# Nanobody edits against a SCAN box domain-containing protein

The target is a SCAN box domain-containing protein from Lophotrochozoa, possibly one domain of it.

Target sequence: MAQSCPEREMQCVTHWFKSWSPFQKQDFLKDLLDKLVPNNIDSLFDSMKSLGVSDRLPSIFQCQLKLFSEWFSEWSDAERNDFLLKLRVVDSDFVNRFEEEAHKLTSLAPT

Starting nanobody, numbered sequentially along the chain: QLQLVESGGGLVQPGGSLRLSCEASGFDFSFNLMYWYRQAPGKQRELVAFIGTGGNTDYADSVKGRFTISRDNAKNTVYLQMNSLRPEDTAIYYCVTHNLLRGGGPPYWGKGTPVTVSS

The two are predicted to dock like this:
């Protein structure tokens, strides 16, 4: 229903990223890598649904990751590429790490 | 239509050099990871070199110090400079591209360019 504004969403995530701790950036890296491998991983983002399990509200960081995942899933390939470019401007080492880990995970050998 | 066109392969003596080129079209080259893979007769395909969107690189141990991957985003071209060639470098060399993010589709492989290193 809501009209998506990918540029605005990307700026939001980039702004959050600048404020994240090194540990939060590492968790974000893992989250981003998980988006490369198709599987049914709703459980990482079930923390909002699992409020009773933790006996407290999700952290701001957990909410930010959930919003990112929802936005990312609806972005086009071009928008996802643009997002990666924006991240590279902010933290080139992070994007280098992401690409290096990702190529190891994706197995490119043809069958 | 996505295409990868390799060139520069051939016959060369041990200790010699070759430079492979791969010209890409039909996709936004600057956002794609680029690779060189090779397959020797009777062996599995193996990664030779990787270059990321920011120029970050990785190499197979067997070629480190002898091979250099580079890219020119303005020309949509990736290169493999191969120095100090050995007979065990004999293989078909493939240019490969992949967009990491889901929705970018499966990796795309060129047809390959043969390299033979023999005296």
């Amino acid at each position: 229903m809501a009209q998506s504004c990918p540029e605005r969403e990307m700026q939001c995530v980039t702004h959050w990223f600048k404020s994240w701790s090194p540990f939060q950036k590492q968790d974000f890296l893992k989250d981003l890598l998980d988006k490369l491998v198709p599987n049914n991983i709703d459980s990482l983002f079930d923390s909002m649904k699992s409020l009773g399990v933790s006996d407290r509200l999700p952290s701001i960081f957990q909410c930010q990751l959930k919003l990112f995942s929802e936005w990312f899933s609806e972005w086009s390939d071009a928008e996802r590429n643009d997002f990666l470019l924006k991240l590279r401007v902010v933290d080139s080492d992070f994007v280098n790490r992401f690409e290096e880990e990702a190529h190891k995970l994706t197995s490119l050998a043809p069958t | 239509q996505l295409q990868l066109v390799e060139s520069g392969g051939g016959l060369v003596q041990p200790g010699g050099s070759l430079r492979l080129s791969c010209e890409a079209s039909g996709f936004d080259f600057s956002f794609n990871l680029m690779y060189w893979y090779r397959q020797a007769p009777g062996k599995q395909r193996e990664l030779v070199a990787f270059i990321g969107t920011g120029g970050n690189t990785d190499y197979a141990d067997s070629v480190k110090g002898r091979f250099t991957i580079s890219r020119d985003n303005a020309k949509n071209t990736v290169y493999l400079q191969m120095n100090s060639l050995r007979p065990e470098d004999t293989a078909i060399y493939y240019c490969v591209t992949h967009n990491l993010l889901r929705g970018g589709g499966p990796p795309y492989w060129g047809k390959g360019t043969p390299v033979t290193v023999s005296s």

All structures and binding effects here are computed, not measured.

## CDR1 and CDR3 near target Asp77 and Asn81

The first mutant has arginine in place of the binder's Ser30 (CDR1) and serine in place of Arg102 (CDR3). Ser30 has no stable contact, while Arg102 lies against target Lys35 and Leu36 and hydrogen-bonds to the Lys35 backbone. Predicted binding is stronger, and this becomes the parent sequence, the base for further edits until a mutant outperforms it. Arg30 finds no partner, but Ser102 hydrogen-bonds to target Asp77, which may help, though the edits are not separated.

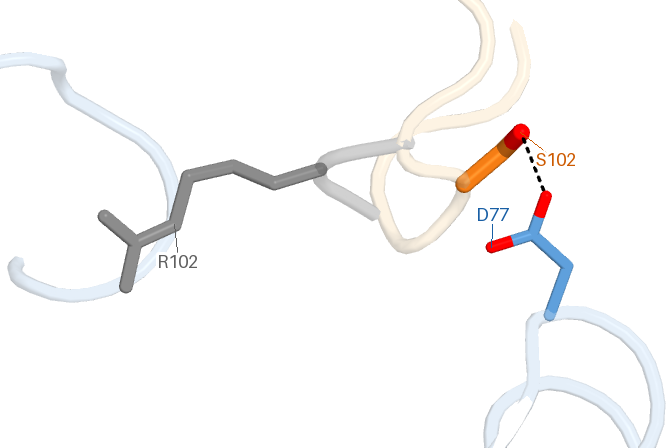
Serine (orange) in place of Arg102 (gray) near target Asp77 (blue), with the old binder overlaid on the new pose. These views use one predicted model apiece and draw its polar contacts as dashes; only those that persist from model to model count as bonds in the text.

Valine goes in place of Phe31, a CDR1 residue resting on target Asn81. The mutant outperforms in silico, and the edit is kept. Val31 touches both Asn81 and Leu85 of the target, suggesting that a compact hydrophobic group fits this helix better than a ring.

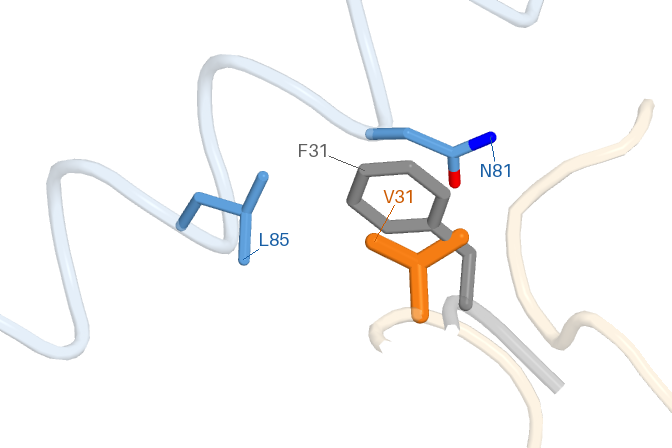
Valine in place of Phe31, with target Asn81 and Leu85.

## The face toward target Glu99, His103 and Leu108

Isoleucine in place of Val31 comes with tyrosine in place of Phe50 (CDR2). Val31 touches target Asn81 and Leu85, and Phe50 covers target Glu99 and His103. Predicted binding is far weaker. Ile31 keeps valine's contacts, whereas Tyr50 loses Glu99, so the added hydroxyl is the likelier cause.

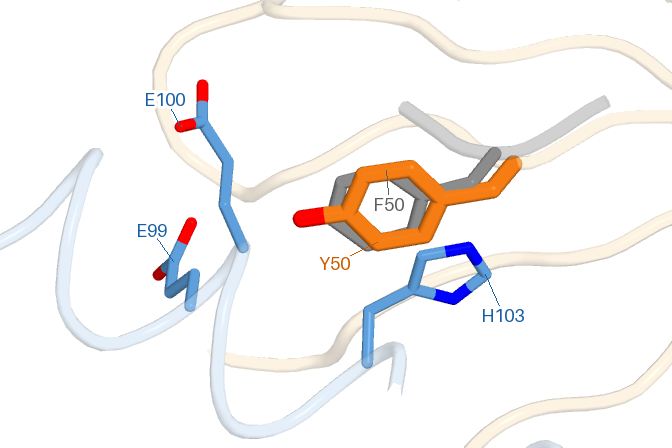
Tyrosine in place of Phe50, with target Glu99, Glu100 and His103.

Isoleucine goes in place of both Asn56 (CDR2) and His98 (CDR3). Asn56 touches target Asn96 and hydrogen-bonds to Glu100, and His98 contacts target Leu108. Predicted binding is about the same, so the parent sequence stays. Ile56 lies against both of asparagine's partners, perhaps offsetting the lost bond, while Ile98 only grazes target Thr106.

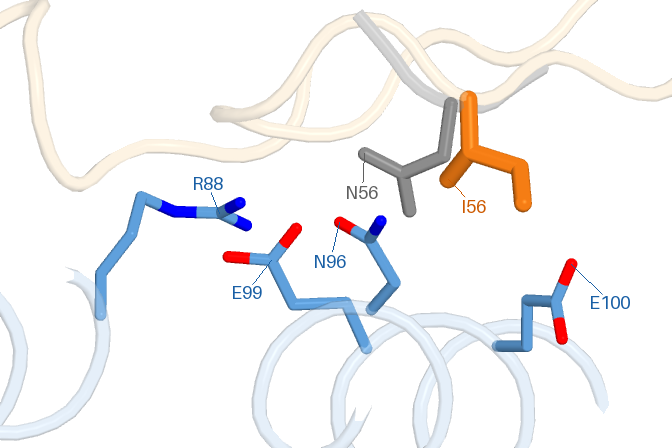
Isoleucine in place of Asn56, with target Arg88, Asn96, Glu99 and Glu100.

The next mutant has leucine in place of both Tyr35 (CDR1) and Pro107 (CDR3). Both originals contact target Leu108, and Tyr35 also meets target His103. It underperforms in silico. Leu35 just brushes His103, and Leu107 has no stable contact. Framework Tyr37 also leaves Leu108, so poorer burial of that target leucine may be the cost.

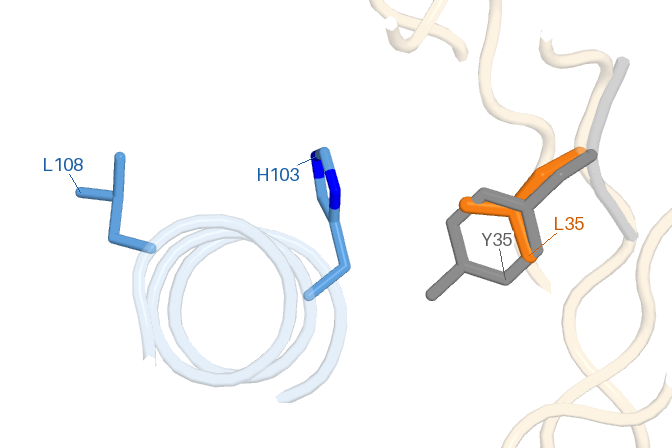
Leucine in place of Tyr35, with target His103 and Leu108.

Lysine in place of Phe50, the ring over target Glu99 and His103, is paired with threonine in place of Asn99, a CDR3 residue hydrogen-bonded to target Asn81. This is expected to be a much weaker binder. Lys50 keeps His103 and forms a salt bridge with target Glu100, but Thr99 loses contact. The charge pair apparently cannot make up for the missing ring and hydrogen bonds.

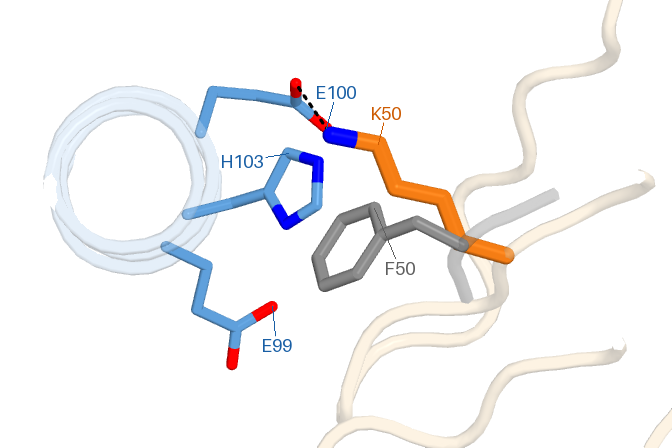
Lysine in place of Phe50, with target Glu99, Glu100 and His103.

Aspartate in place of Tyr35 and glutamine in place of Phe50 change two binder rings that touch target His103. The pair is predicted to weaken binding greatly. Both new residues hydrogen-bond to His103, but framework contacts with target Leu108 and Pro110 disappear. Polar bonds seem a poor substitute for losing both aromatic surfaces.

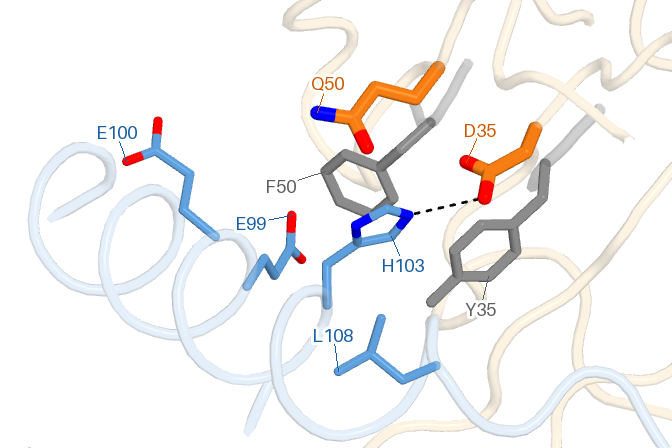
Glutamine in place of Phe50 and aspartate in place of Tyr35, with target Glu99, Glu100, His103 and Leu108.

Valine in place of Phe50 is a single edit at the contact with target Glu99 and His103. The mutant underperforms by a wide margin in silico. Its pose is too uncertain to read contacts from, but the result suggests that this position needs phenylalanine's size or flat shape as well as its hydrophobicity.

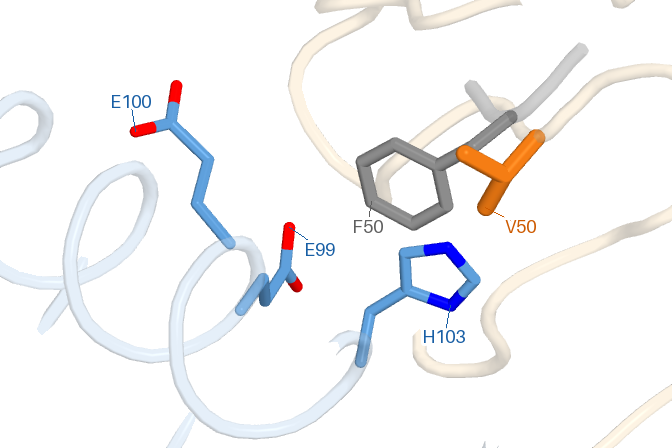
Valine in place of Phe50, with target Glu99, Glu100 and His103.

## CDR3 and the surface around target Leu36

Serine in place of Arg30 and arginine in place of Ser102 restore two starting residues. In this parent sequence, Arg30 only skims target Leu85, and Ser102 is at the edge of contact with target Asp77 and Asn81. Predicted binding hardly changes, and the parent sequence stands. Neither restored residue holds a contact, so the earlier gain may depend on context.

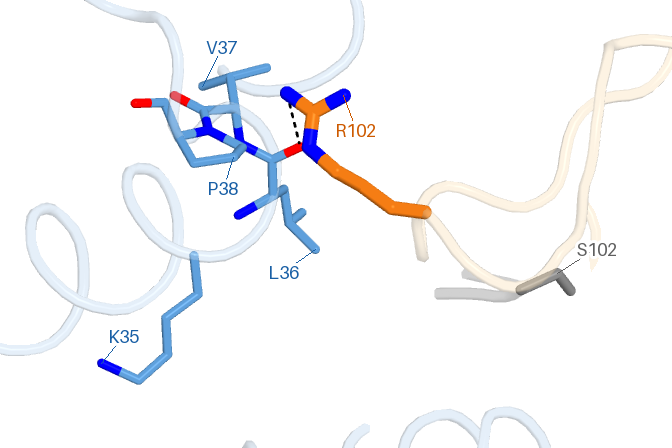
Arginine in place of Ser102, with target Lys35, Leu36, Val37 and Pro38 and the old binder overlaid on the new pose.

Isoleucine goes in place of Leu100, which sits in CDR3 against target Leu36, Phe98, Glu99 and Ala102. The mutant performs about equally in silico and is not kept. Ile100 retains only Leu36 and Phe98, which may be the hydrophobic contacts that matter most here.

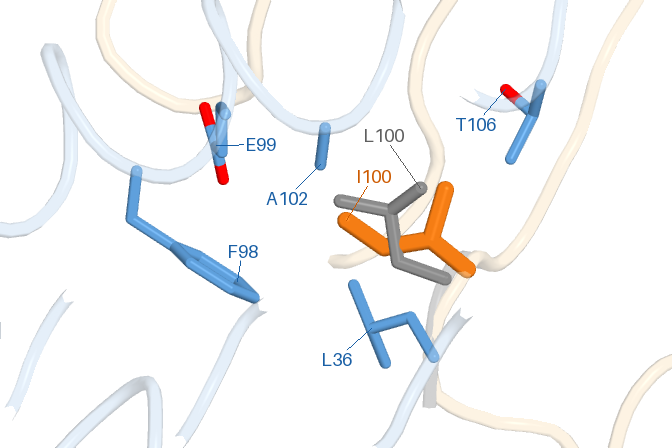
Isoleucine in place of Leu100, with target Leu36, Phe98, Glu99, Ala102 and Thr106.

Also in CDR3, phenylalanine in place of Leu101 comes with glutamine in place of Pro106. Leu101 touches target Arg80, Leu84 and Phe98, while Pro106 has no regular partner. The pair is predicted to strengthen binding, and both edits join the parent sequence. Phe101 keeps leucine's contacts and adds target Leu36 and Phe72. Its ring probably fills this largely hydrophobic patch better, although Gln106, which makes no stable contact, could affect the loop's shape.

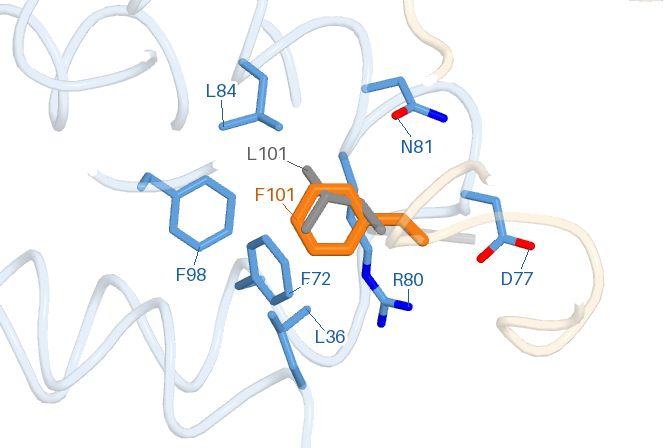
Phenylalanine in place of Leu101, with target residues including Leu36, Phe72, Arg80, Leu84 and Phe98.

## Contacts with target Asn81, Glu99 and His103

Phenylalanine goes in place of Leu33 (CDR1), which leans on target Glu99, and arginine in place of Asn99, which hydrogen-bonds to target Asn81. Predicted binding is much weaker. Phe33 reaches target His103 as well as Glu99, but Arg99 scarcely meets Asn81, and binder Ser102 loses its own bond to that residue. Either the lost bonds or the added bulk could be responsible.

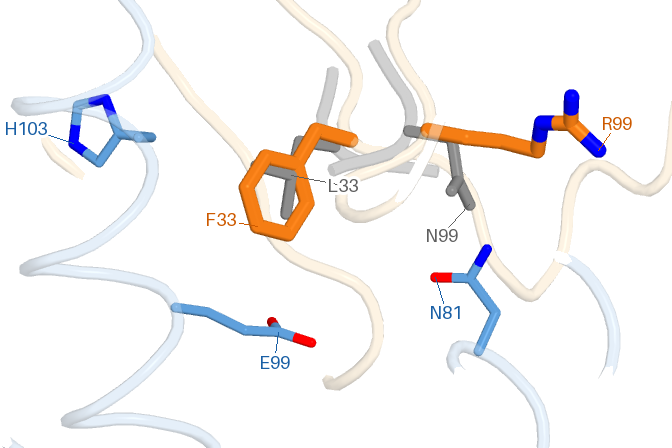
Phenylalanine in place of Leu33 and arginine in place of Asn99, with target Asn81, Glu99 and His103.

Isoleucine in place of Val31, beside target Asn81 and Leu85, now accompanies asparagine in place of Tyr35, beside target His103 and Leu108. The mutant is expected to bind about as well, and neither edit is kept. Ile31 preserves its contacts, and Asn35 hydrogen-bonds to His103, possibly compensating for the ring while binder Phe50 remains. The tolerance of Ile31 also points to Tyr50 as the earlier problem.

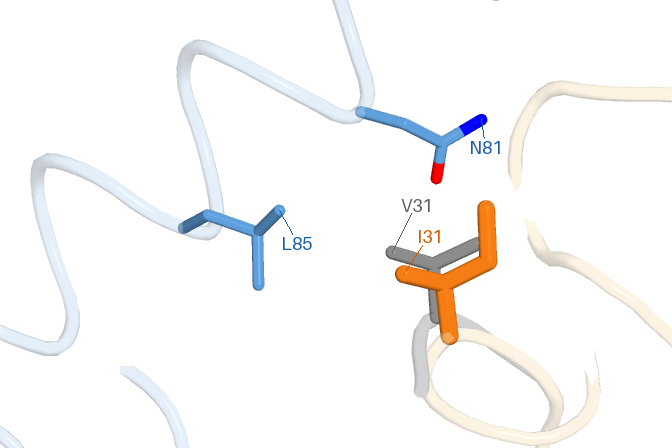
Isoleucine in place of Val31, with target Asn81 and Leu85.

## The CDR2 edge and the target's terminal loop

Aspartate in place of Asn56 is combined with arginine in place of Ser102. Here Asn56 touches target Asn96 and Glu100 and bonds to the Asn96 backbone, while Ser102 bonds to target Asn81. Predicted binding is weaker. Both hydrogen bonds vanish, and Asp56 brings negative charge close to target Glu99 and Glu100, so repulsion plausibly contributes.

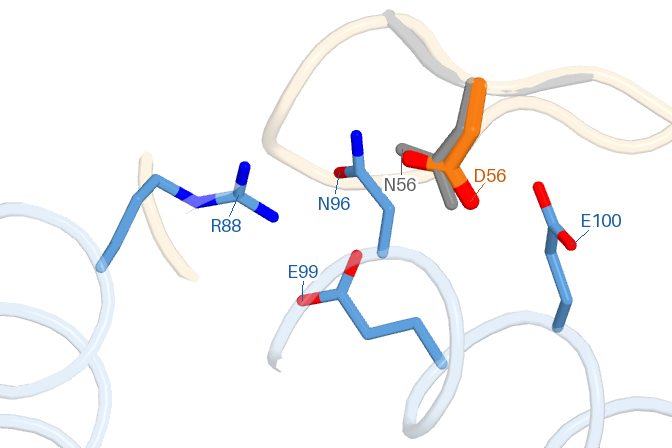
Aspartate in place of Asn56, with target Arg88, Asn96, Glu99 and Glu100.

Alanine goes in place of Pro107, which rests on Leu108 in the target's terminal loop. The edit is roughly neutral in silico and is not adopted. Ala107 keeps the contact, so a small nonpolar side chain seems sufficient.

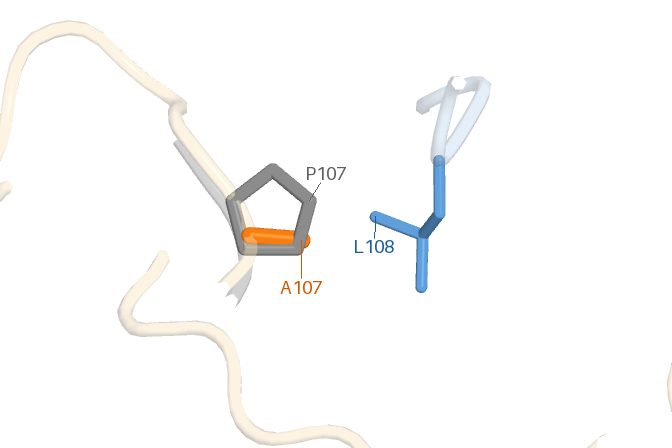
Alanine in place of Pro107, with target Leu108.

In CDR2, tyrosine in place of Thr53 comes with arginine in place of Asn56. Thr53 hydrogen-bonds to target Arg88 and Glu99, and Asn56 meets target Asn96 and Glu100. A far weaker binder is expected. Arg56 forms a salt bridge with Glu100, but Tyr53 lies against Arg88 and keeps only the backbone bond to Glu99. Losing threonine's side-chain bonds is probably costly.

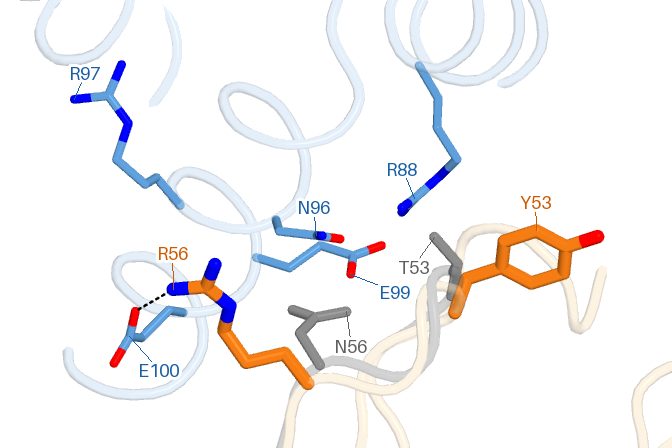
Arginine in place of Asn56 and tyrosine in place of Thr53, with target Arg88, Asn96, Arg97, Glu99 and Glu100.

Serine goes in place of Thr53, the partner of target Arg88 and Glu99. Predicted binding is essentially unchanged, and threonine stays. Ser53 makes the same hydrogen bonds, suggesting that the hydroxyl matters more than the methyl group.

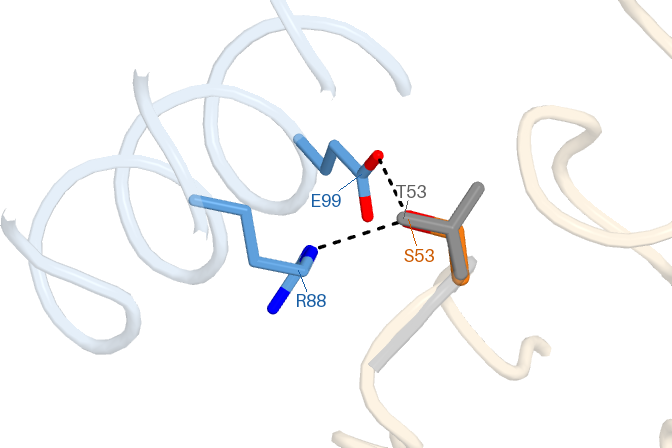
Serine in place of Thr53, with target Arg88 and Glu99.

Arginine in place of Asn56, next to target Asn96 and Glu100, is now the only edit. It is predicted to weaken binding. Arg56 again pairs with Glu100 but loses the Asn96 backbone bond. Ile56 is tolerated without such a bond, so arginine's length and flexibility may be the trouble. The larger drop in the double mutant implicates Tyr53 as well.

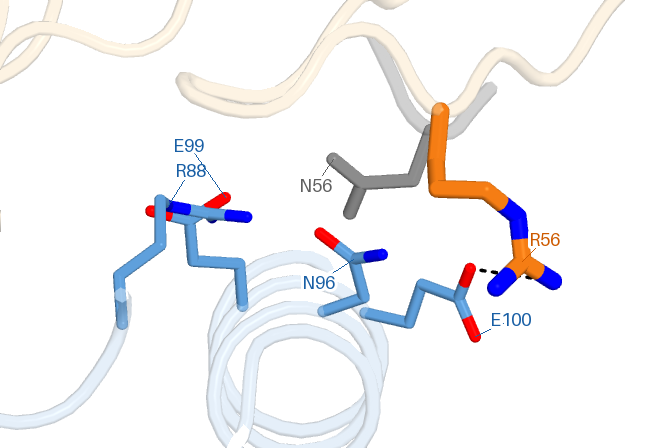
Arginine in place of Asn56, with target Arg88, Asn96, Glu99 and Glu100.

## The whole interface

The best design carries Arg30, Val31, Phe101, Ser102 and Gln106. Its predicted binding is far stronger than the starting nanobody's, and its interface is modelled with confidence.

Final sequence: QLQLVESGGGLVQPGGSLRLSCEASGFDFRVNLMYWYRQAPGKQRELVAFIGTGGNTDYADSVKGRFTISRDNAKNTVYLQMNSLRPEDTAIYYCVTHNLFSGGGQPYWGKGTPVTVSS

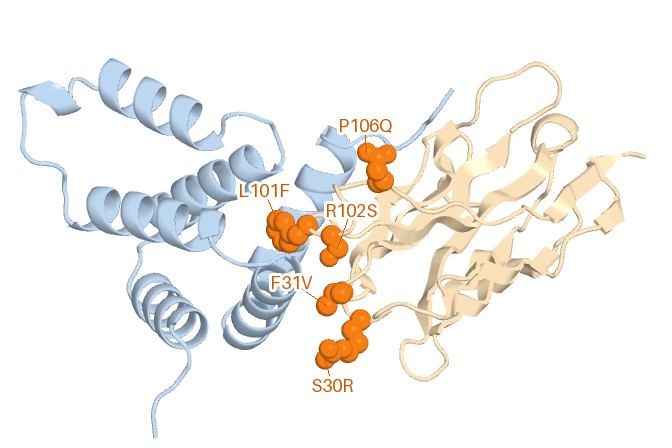
The final complex, with the target pale blue, the binder pale orange and side chains that differ from the start as orange spheres.

The predictions favor a binder with two hydrophobic anchors: Phe50 against target Glu99 and His103, and a CDR3 with leucine or isoleucine at 100 and probably phenylalanine at 101, facing target Leu36 and Phe98. Around these, they favor a branched aliphatic residue at binder position 31, a small hydroxyl side chain at 53 for target Arg88 and Glu99, and a modest, uncharged residue at 56. Proline or alanine at binder position 107 suits target Leu108. Paired edits also support, less directly, keeping binder Leu33, Asn99 for its bond to target Asn81, and tyrosine or asparagine at 35.

The predictions argue against replacing binder Phe50, even with tyrosine, and against a bulky ring at 53 or either charge at 56. A new salt bridge to target Glu100 never accompanies stronger predicted binding, so close fit and existing hydrogen bonds appear to be better guides than charge pairing.